Client: The target is a YdhG-like domain-containing protein from Corynebacterium.

Target sequence: MAVQHMTDETIAEFFADHLSRVDDDMQRAVALEVLEWVHEKYPELGVRIAWSQPMFTLDGTFIIGFSYAKKHMAIAPERAGIEKFADEFDARGLSYGKMMVRFPWPKDGKAESMPLDLLAKMIEFNMEDKRGMTTFWR

Starting minibinder sequence: GAKELFEALEEFYEEIKPNYTDKQLIKIVGAALKEMLDDGKATKKEVYDFVEKSEKIKKYKDELKKRLKQ

Modelled complex:
């Protein structure tokens, strides 16, 4: 898939085709609501699909990415983001690898039950740590 | 550096592969590798070495090498 940049669309319009790949209706709704929440909270971030993954950018640099699996939403904050917040991931019992942390889908089906406070911390860390960068990746 | 991006790509590939066909996965991985080249984060040698040695994407090795020559 080529890189797709959001321009005049709503988050729902831009991601409709991509999110259709999430079979579960609750998971699809939560995924959309989280993307909408990021866009509303951080309007300065650009929005694109690259690597078939929703991505948010600051002045053309990667800030955070999302992917979806049956048991979780995976959050990609780059390795530095994983290392920065690994202790908090451990404290919350979240599974993570070197480049992704996994947020289980909420049992109550509500996006506000996702660890959005932690997501905000990861986004804000990268927005500050990568400020002034001119390359997409760290 | 390039090693961190290759690790990210492998983890990403593992997360998404149940949702896509082989053809789609080849395109996604190929596009990611080309982006690394175009962004200057990896050399062509580094990308070829990764494609050659990666256990995660080894079934697409020949097709990815072919795309990288283009």
């Amino acid at each position: 898939m080529a890189v797709q940049h959001m321009t005049d669309e709503t988050i729902a319009e831009f991601f409709a085709d991509h999110l259709s790949r999430v079979d579960d209706d609750m998971q699809r709704a939560v995924a959309l609501e989280v993307l909408e929440w990021v866009h509303e909270k951080y309007p300065e971030l650009g929005v694109r699909i690259a690597w078939s993954q929703p991505m948010f950018t600051l002045d053309g640099t990667f800030i955070i990415g999302f992917s979806y699996a049956k048991k979780h939403m995976a959050i990609a904050p780059e390795r530095a983001g994983i290392e920065k917040f690994a202790d908090e991931f451990d404290a919350r019992g979240l599974s993570y690898g070197k480049m992704m942390v996994r947020f289980p889908w909420p049992k109550d089906g509500k996006a506000e039950s996702m660890p959005l406070d932690l997501l905000a911390k990861m986004i804000e860390f990268n927005m500050e740590d990568k400020r002034g960068m001119t390359t997409f990746w760290r | 550096g390039a090693k961190e991006l290759f690790e990210a790509l492998e983890e990403f590939y593992e997360e998404i592969k149940p949702n896509y066909t082989d053809k789609q996965l080849i395109k996604i991985v190929g596009a990611a590798l080309k982006e690394m080249l175009d962004d200057g984060k990896a050399t062509k040698k580094e990308v070829y070495d990764f494609v050659e040695k990666s256990e995660k994407i080894k079934k697409y090795k020949d097709e990815l090498k072919k795309r990288l020559k283009q």

Consultant: All the structures and effects we discuss come from computation, and none from experiment.

Client: Should I expect A31→S + A32→I in the binder to boost binding?

Consultant: Yes, a large boost is predicted, and this design becomes the template, the best so far, on which further replacements are made. Both positions lie in the binder's second helix. Isoleucine rests against target W51 as alanine did, but its larger side chain probably covers the ring better. S31 only grazes target M1 and W51, though the two effects cannot be separated here.

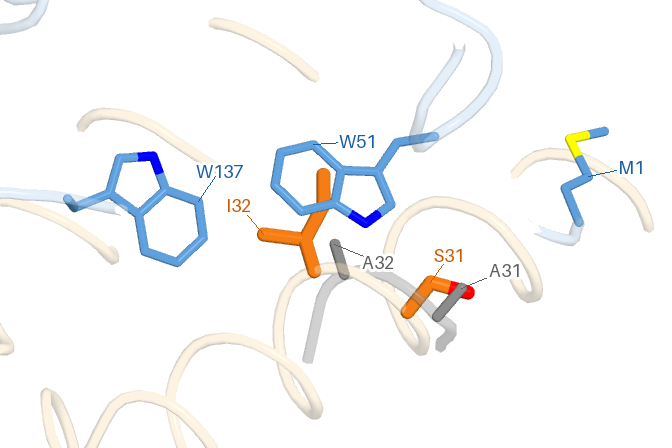
A32→I and A31→S near target M1, W51 and W137, with old side chains gray, new ones orange and target residues blue. The close-ups each come from a single predicted structure, whose polar contacts are dashed; only those that persist from model to model count as bonds in the text.

Client: Is binding to the target worse or better with E15→Y + Y20→S?

Consultant: Much worse, by prediction, and no reliable bound arrangement emerges. In the template, first-helix E15 forms a salt bridge with target R102 and a hydrogen bond with target H72, while loop residue Y20 hydrogen-bonds to target S52. Tyrosine lacks glutamate's charge and serine lacks tyrosine's reach, so both attachments may fail.

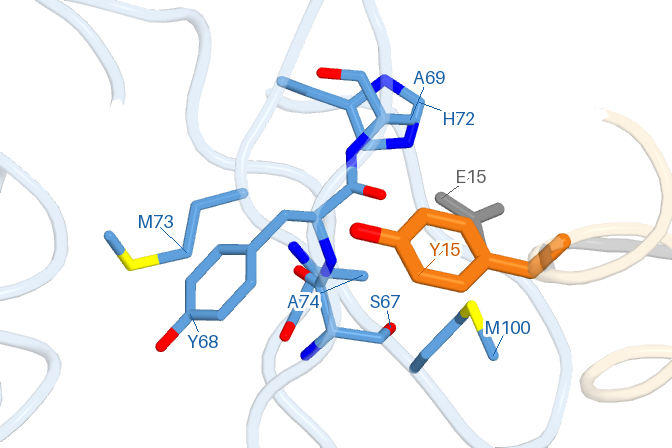
E15→Y overlaid on the template's pose, near target S67, H72, A74 and M100.

Client: Identify the impact of Q24→E + E35→F + D39→E + K44→L on binding strength.

Consultant: Predicted strength increases greatly, making this the new template. In the second helix, position 24 trades contact with target M1 for a salt bridge to target R21. F35 keeps glutamate's contacts with target W51 and W137 and adds target F136, plausibly suiting this aromatic patch better than a charge does. E39 gives up aspartate's backbone hydrogen bonds to the target, and third-helix position 44 has no lasting contact either way.

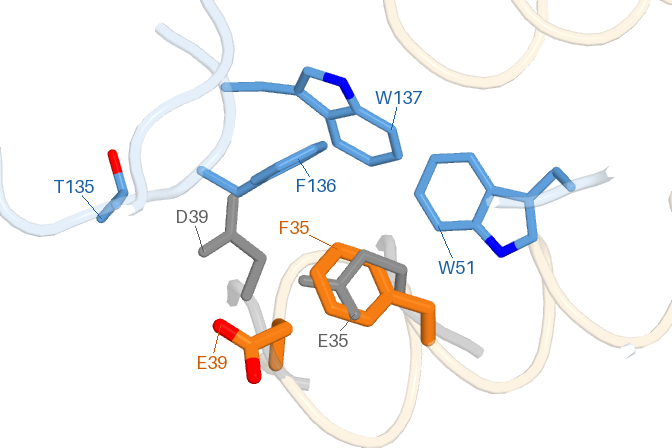
E35→F and D39→E beside target W51, T135, F136 and W137.

Client: Explain whether E11→D + F35→L gains or loses affinity compared with the template.

Consultant: It loses predicted affinity. First-helix E11 lies along target G97, K98 and M99, hydrogen-bonding to the backbone of the last two. Aspartate has the same charge but is one carbon shorter, and only brushes that loop. L35 keeps all three aromatic partners, so lost reach at 11 is the more visible explanation.

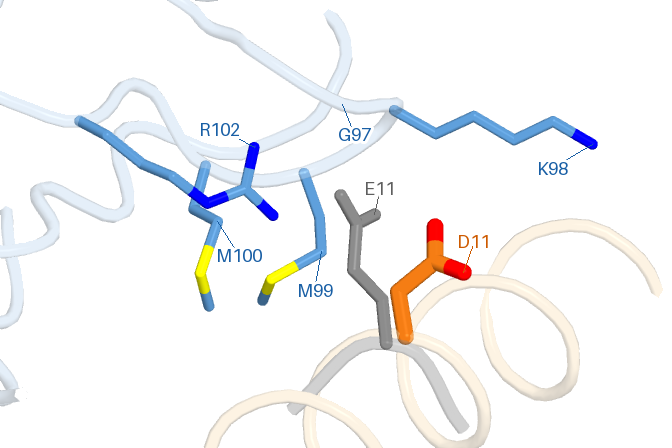
E11→D beside target G97, K98, M99, M100 and R102.

Client: Should I expect E11→Q + Y20→R to boost binding?

Consultant: No, expect a steep decline. Q11 has glutamate's length without its charge, and keeps the backbone bond to target M99 but loses the one to target K98. R20 still bonds to target S52, yet brings a positive charge close to target R21, which probably repels it.

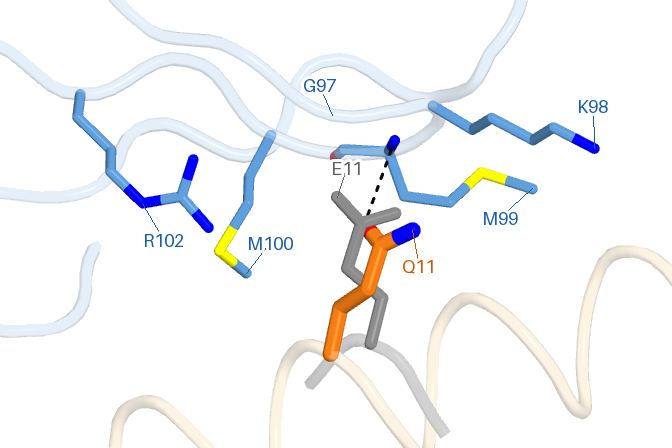
E11→Q beside target G97, K98, M99, M100 and R102.

Client: Is binding worse or better with E4→A + F12→D?

Consultant: Far worse, in the prediction. Both sit in the first helix, where position 4 makes only glancing contact before or after. F12 nestles against target Q53 and M100, whereas aspartate offers just a hydrogen bond to the former. Putting a small charged group in place of that hydrophobic ring is the likelier cost.

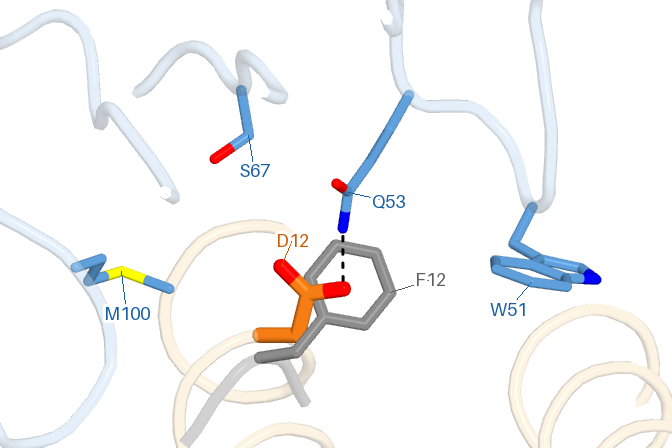
F12→D among target W51, Q53, S67 and M100.

Client: Identify the impact of E15→L + I32→T on binding strength.

Consultant: Computed strength decreases sharply. L15 touches target S67 and A74, but cannot reproduce glutamate's polar bonds to target H72 and R102. T32 still meets target W51, with less hydrophobic surface than isoleucine. Each site may be receiving the wrong kind of chemistry.

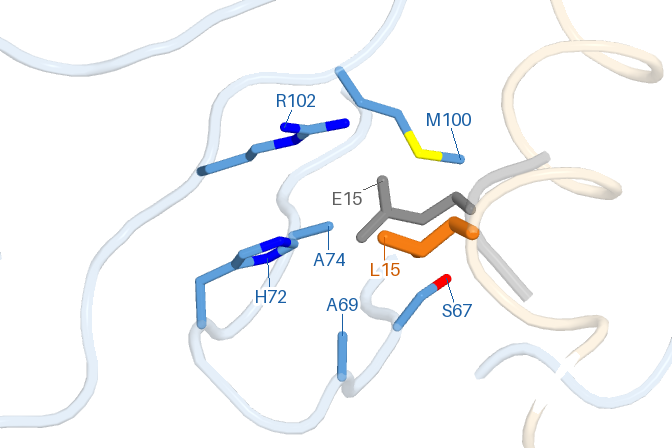
E15→L near target S67, H72, A74, M100 and R102.

Client: Does E4→Q + E11→R + F12→Y + N19→V gain or lose affinity?

Consultant: It is predicted to lose a great deal, with no dependable placement to inspect. I suspect R11, which reverses the charge facing the backbone around target K98. V19 also lacks the amide available to asparagine for bonding to target Y68. With four first-helix replacements together, blame stays uncertain.

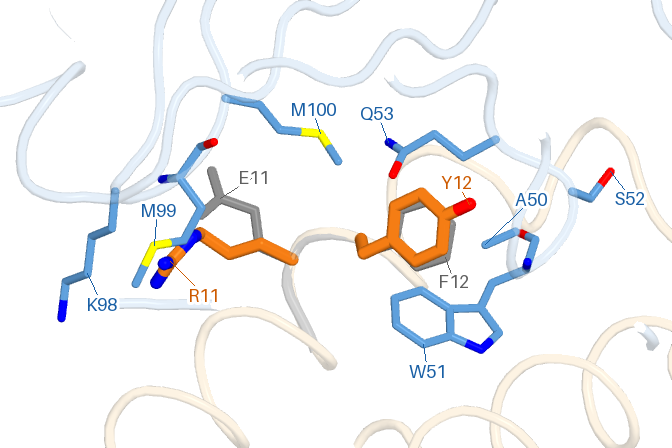
F12→Y and E11→R overlaid on the template's pose, near target W51, Q53, K98, M99 and M100.

Client: Should I expect N19→G + K41→R to boost binding?

Consultant: Yes, a boost is likely, and both replacements join the template. In the binder loop after the second helix, K41 only skims target T135 and W137. Arginine, longer and richer in hydrogen-bond donors, bonds to the backbone of target W137 and R138. G19 gives up the bond to target Y68 but uses its own backbone to engage target R21. Either change could help.

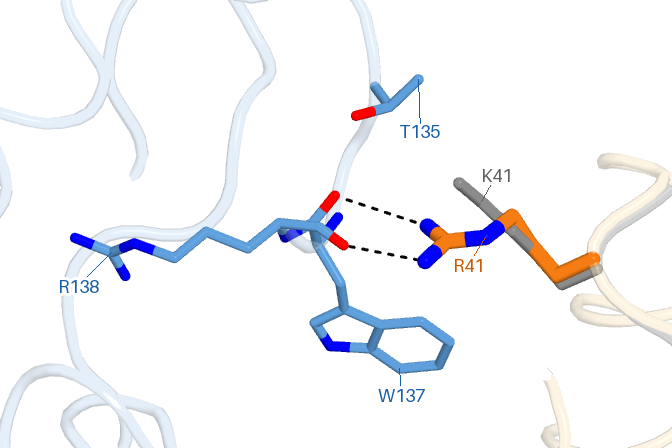
K41→R beside target T135, W137 and R138.

Client: Is binding worse or better with I32→A + R41→K?

Consultant: Worse, as modelled. Both restore starting residues. A32 still touches target W51 with a smaller surface, and K41 loses arginine's backbone bonds to target W137 and R138. This fits the earlier gains without showing which position matters more.

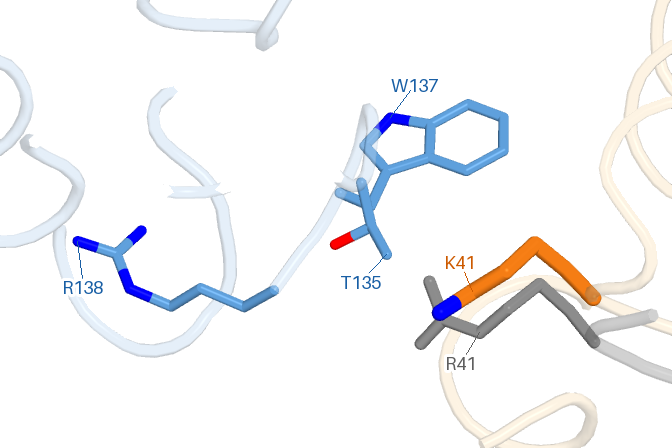
R41→K beside target T135, W137 and R138.

Client: Identify the impact of I28→S + I32→L on binding strength.

Consultant: Predicted strength decreases. Second-helix I28 fits against target M1, W51 and S52, and serine exchanges that packing for a bond to the backbone of target W51. L32 keeps that tryptophan and adds target W137. The lost packing at 28, along with Y20's lost hydrogen bonds to target S52, may outweigh these additions.

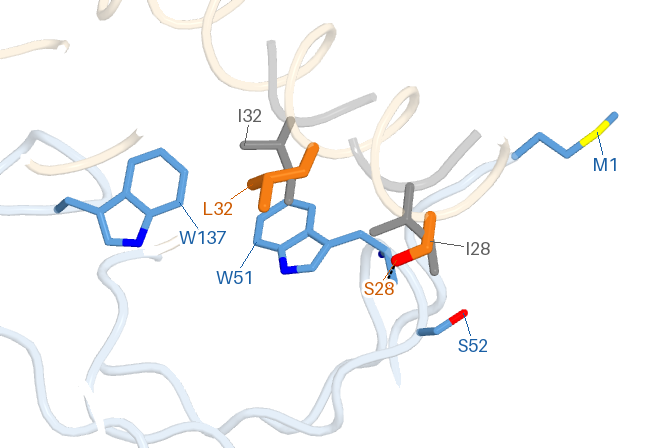
I28→S and I32→L near target M1, W51, S52 and W137.

Client: Explain whether L5→E + I32→M gains or loses affinity.

Consultant: Neither; predicted affinity is roughly conserved, so the template stays. First-helix L5 leans on target W137, which glutamate hardly reaches. M32 maintains hydrophobic contact with target W51. Methionine seems an acceptable substitute and position 5 fairly tolerant, unless opposing effects cancel.

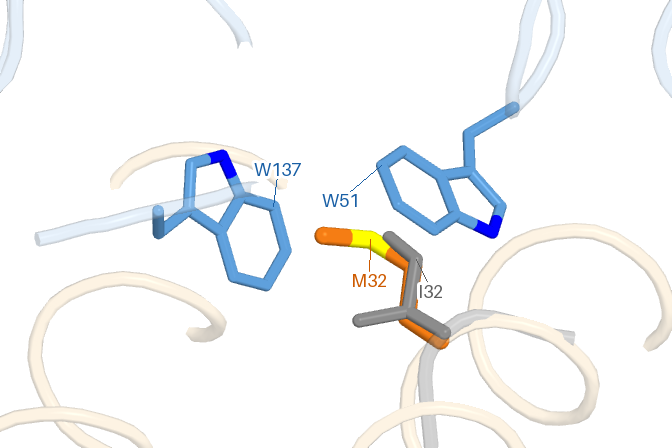
I32→M beside target W51 and W137.

Client: Should I expect A8→S + S31→A to boost binding?

Consultant: No, expect essentially no change, and neither is kept. First-helix position 8 sits against target M99 with either small side chain. A31 loses serine's bond to the backbone of target M1 at no evident cost, which suggests that isoleucine contributes most of the gain from A31→S + A32→I.

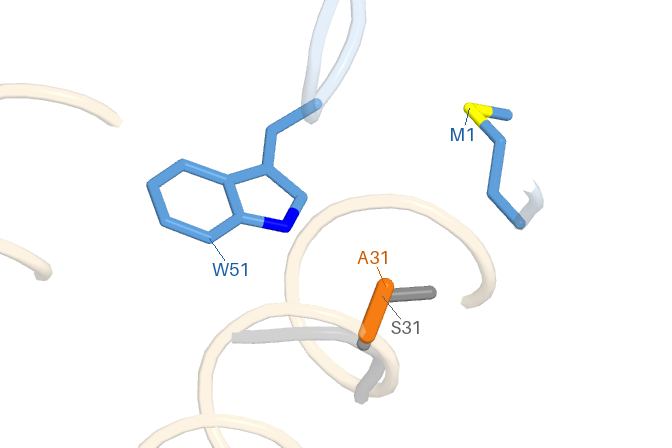
S31→A near target M1 and W51.

Client: Is binding worse or better with F12→Y + E15→Q?

Consultant: Neither; it is predicted to be about unchanged, and the template stands. Y12 leaves target M100 but keeps an aromatic ring and adds bonds to the backbone of target W51 and S52. Q15 loses the salt bridge to target R102 while hydrogen-bonding to target H72 and S67. That bridge thus appears dispensable when other polar contacts are available.

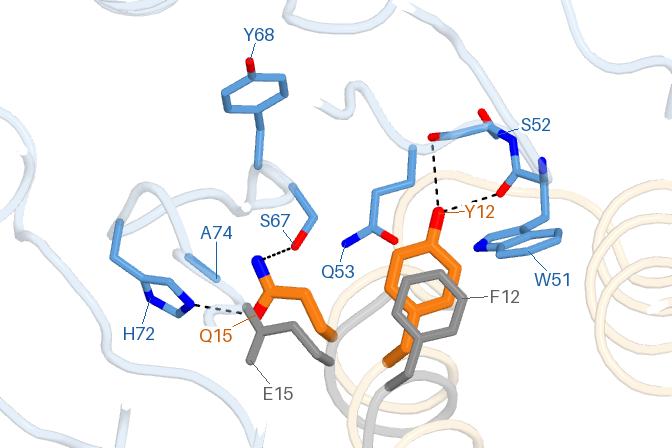
E15→Q and F12→Y among target W51, S52, Q53, S67 and H72.

Client: Identify the impact of L5→N + I28→Q on binding strength.

Consultant: Modelled strength falls steeply, and the binder sits differently on the target. N5 loses leucine's contact with target W137. Q28 leaves isoleucine's site by target W51 and bonds to the backbone of target F136 and W137. Making both hydrophobic residues polar may remove packing that holds the original orientation.

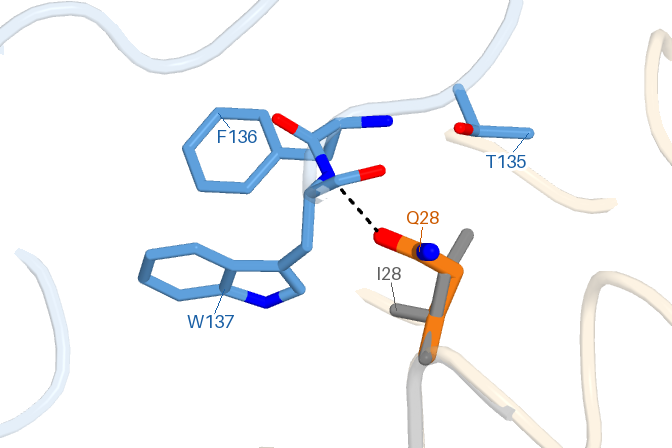
I28→Q near target T135, F136 and W137, with the template overlaid on the new pose.

Client: Explain whether I32→A + F35→M gains or loses affinity.

Consultant: It loses heavily, by prediction. A32 offers target W51 less surface, and M35 keeps target W51 and F136 but loses target W137, as does the binder's neighboring M36. Thinning the cover over this aromatic patch at two places probably explains the drop.

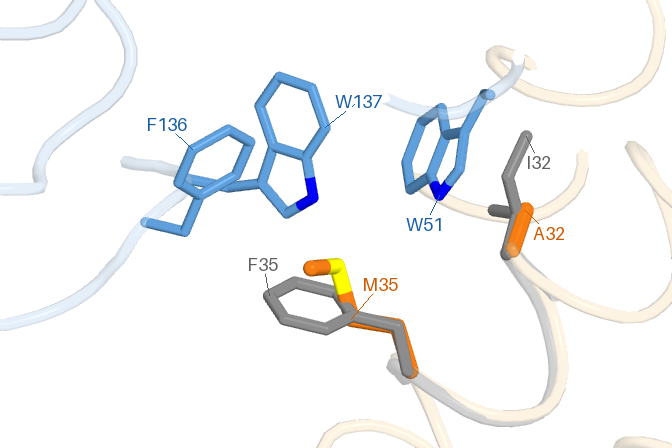
F35→M and I32→A beside target W51, F136 and W137.

Client: Should I expect E11→D + I28→R to boost binding?

Consultant: No, expect a large decline, with no trustworthy bound structure. Judging from the template, aspartate may fall short of E11's backbone partners, target K98, M99 and M100. Arginine meanwhile puts a long, charged side chain where I28 fits against target W51.

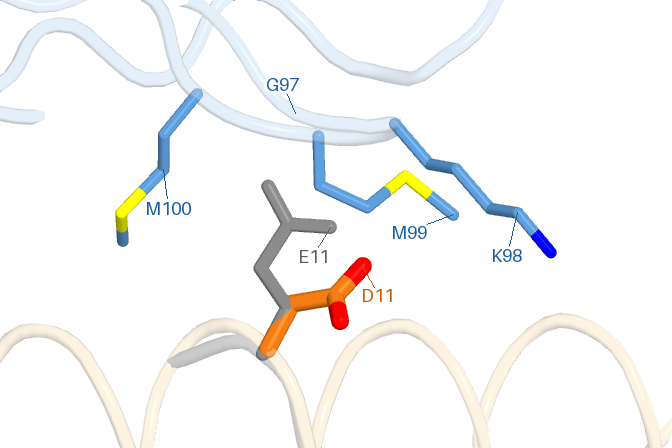
E11→D overlaid on the template's pose, beside target G97, K98, M99 and M100.

Client: Is binding worse or better with I16→Q + K27→E?

Consultant: Worse, according to the prediction, though the direct contacts do not explain why. First-helix position 16 grazes target S67 either way, and second-helix E27 keeps lysine's contact with target M1 while adding a backbone bond. The cost may be indirect, since F12 loses target M100 and Y20 loses its bond to the backbone of target S52.

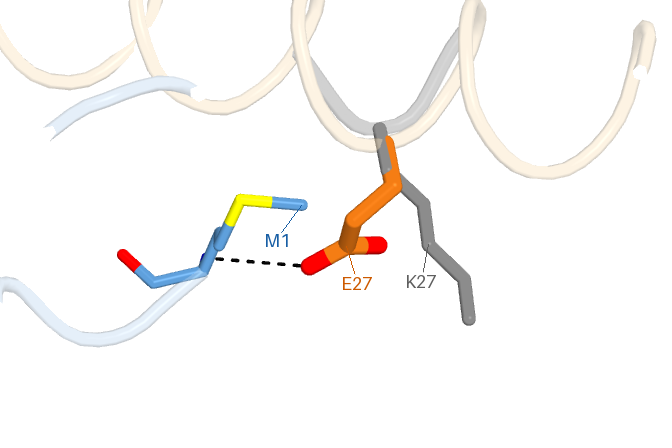
K27→E beside target M1.

Client: Which design is best overall?

Consultant: The template carrying N19→G + Q24→E + A31→S + A32→I + E35→F + D39→E + K41→R + K44→L. It is predicted to bind far better than the starting design, with a confidently modelled interface.

Final sequence: GAKELFEALEEFYEEIKPGYTDKELIKIVGSILKFMLDEGRATLKEVYDFVEKSEKIKKYKDELKKRLKQ

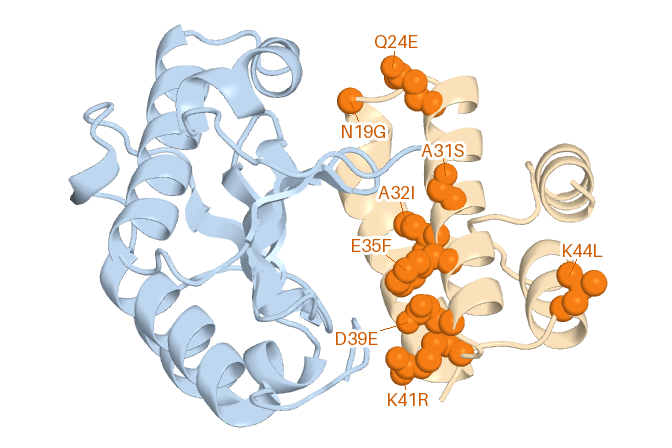
The whole final complex, with the target pale blue, the binder pale orange and side chains that differ from the start as orange spheres.

Client: What does this target want from a binder?

Consultant: The replacements come in groups, so individual roles are inferred. The predictions favor substantial hydrophobic side chains over target W51, F136 and W137: isoleucine at binder position 28, isoleucine or methionine at 32, and phenylalanine at 35. On the first helix, they favor glutamate at 11 to reach the backbone of target K98 through M100, an aromatic ring at 12, and a partner for target H72 at 15, either glutamate or, alongside Y12, glutamine. Around these, they favor Y20 against target S52, E24 pairing with target R21, and R41 bonding to the backbone of target W137 and R138.

They disfavor shortening E11 or altering its charge, putting aspartate at 12, making 28 polar, shrinking 32 or 35, and bringing a positive charge near target R21. A new hydrogen bond does not appear to repay the loss of hydrophobic packing at 12 or 28.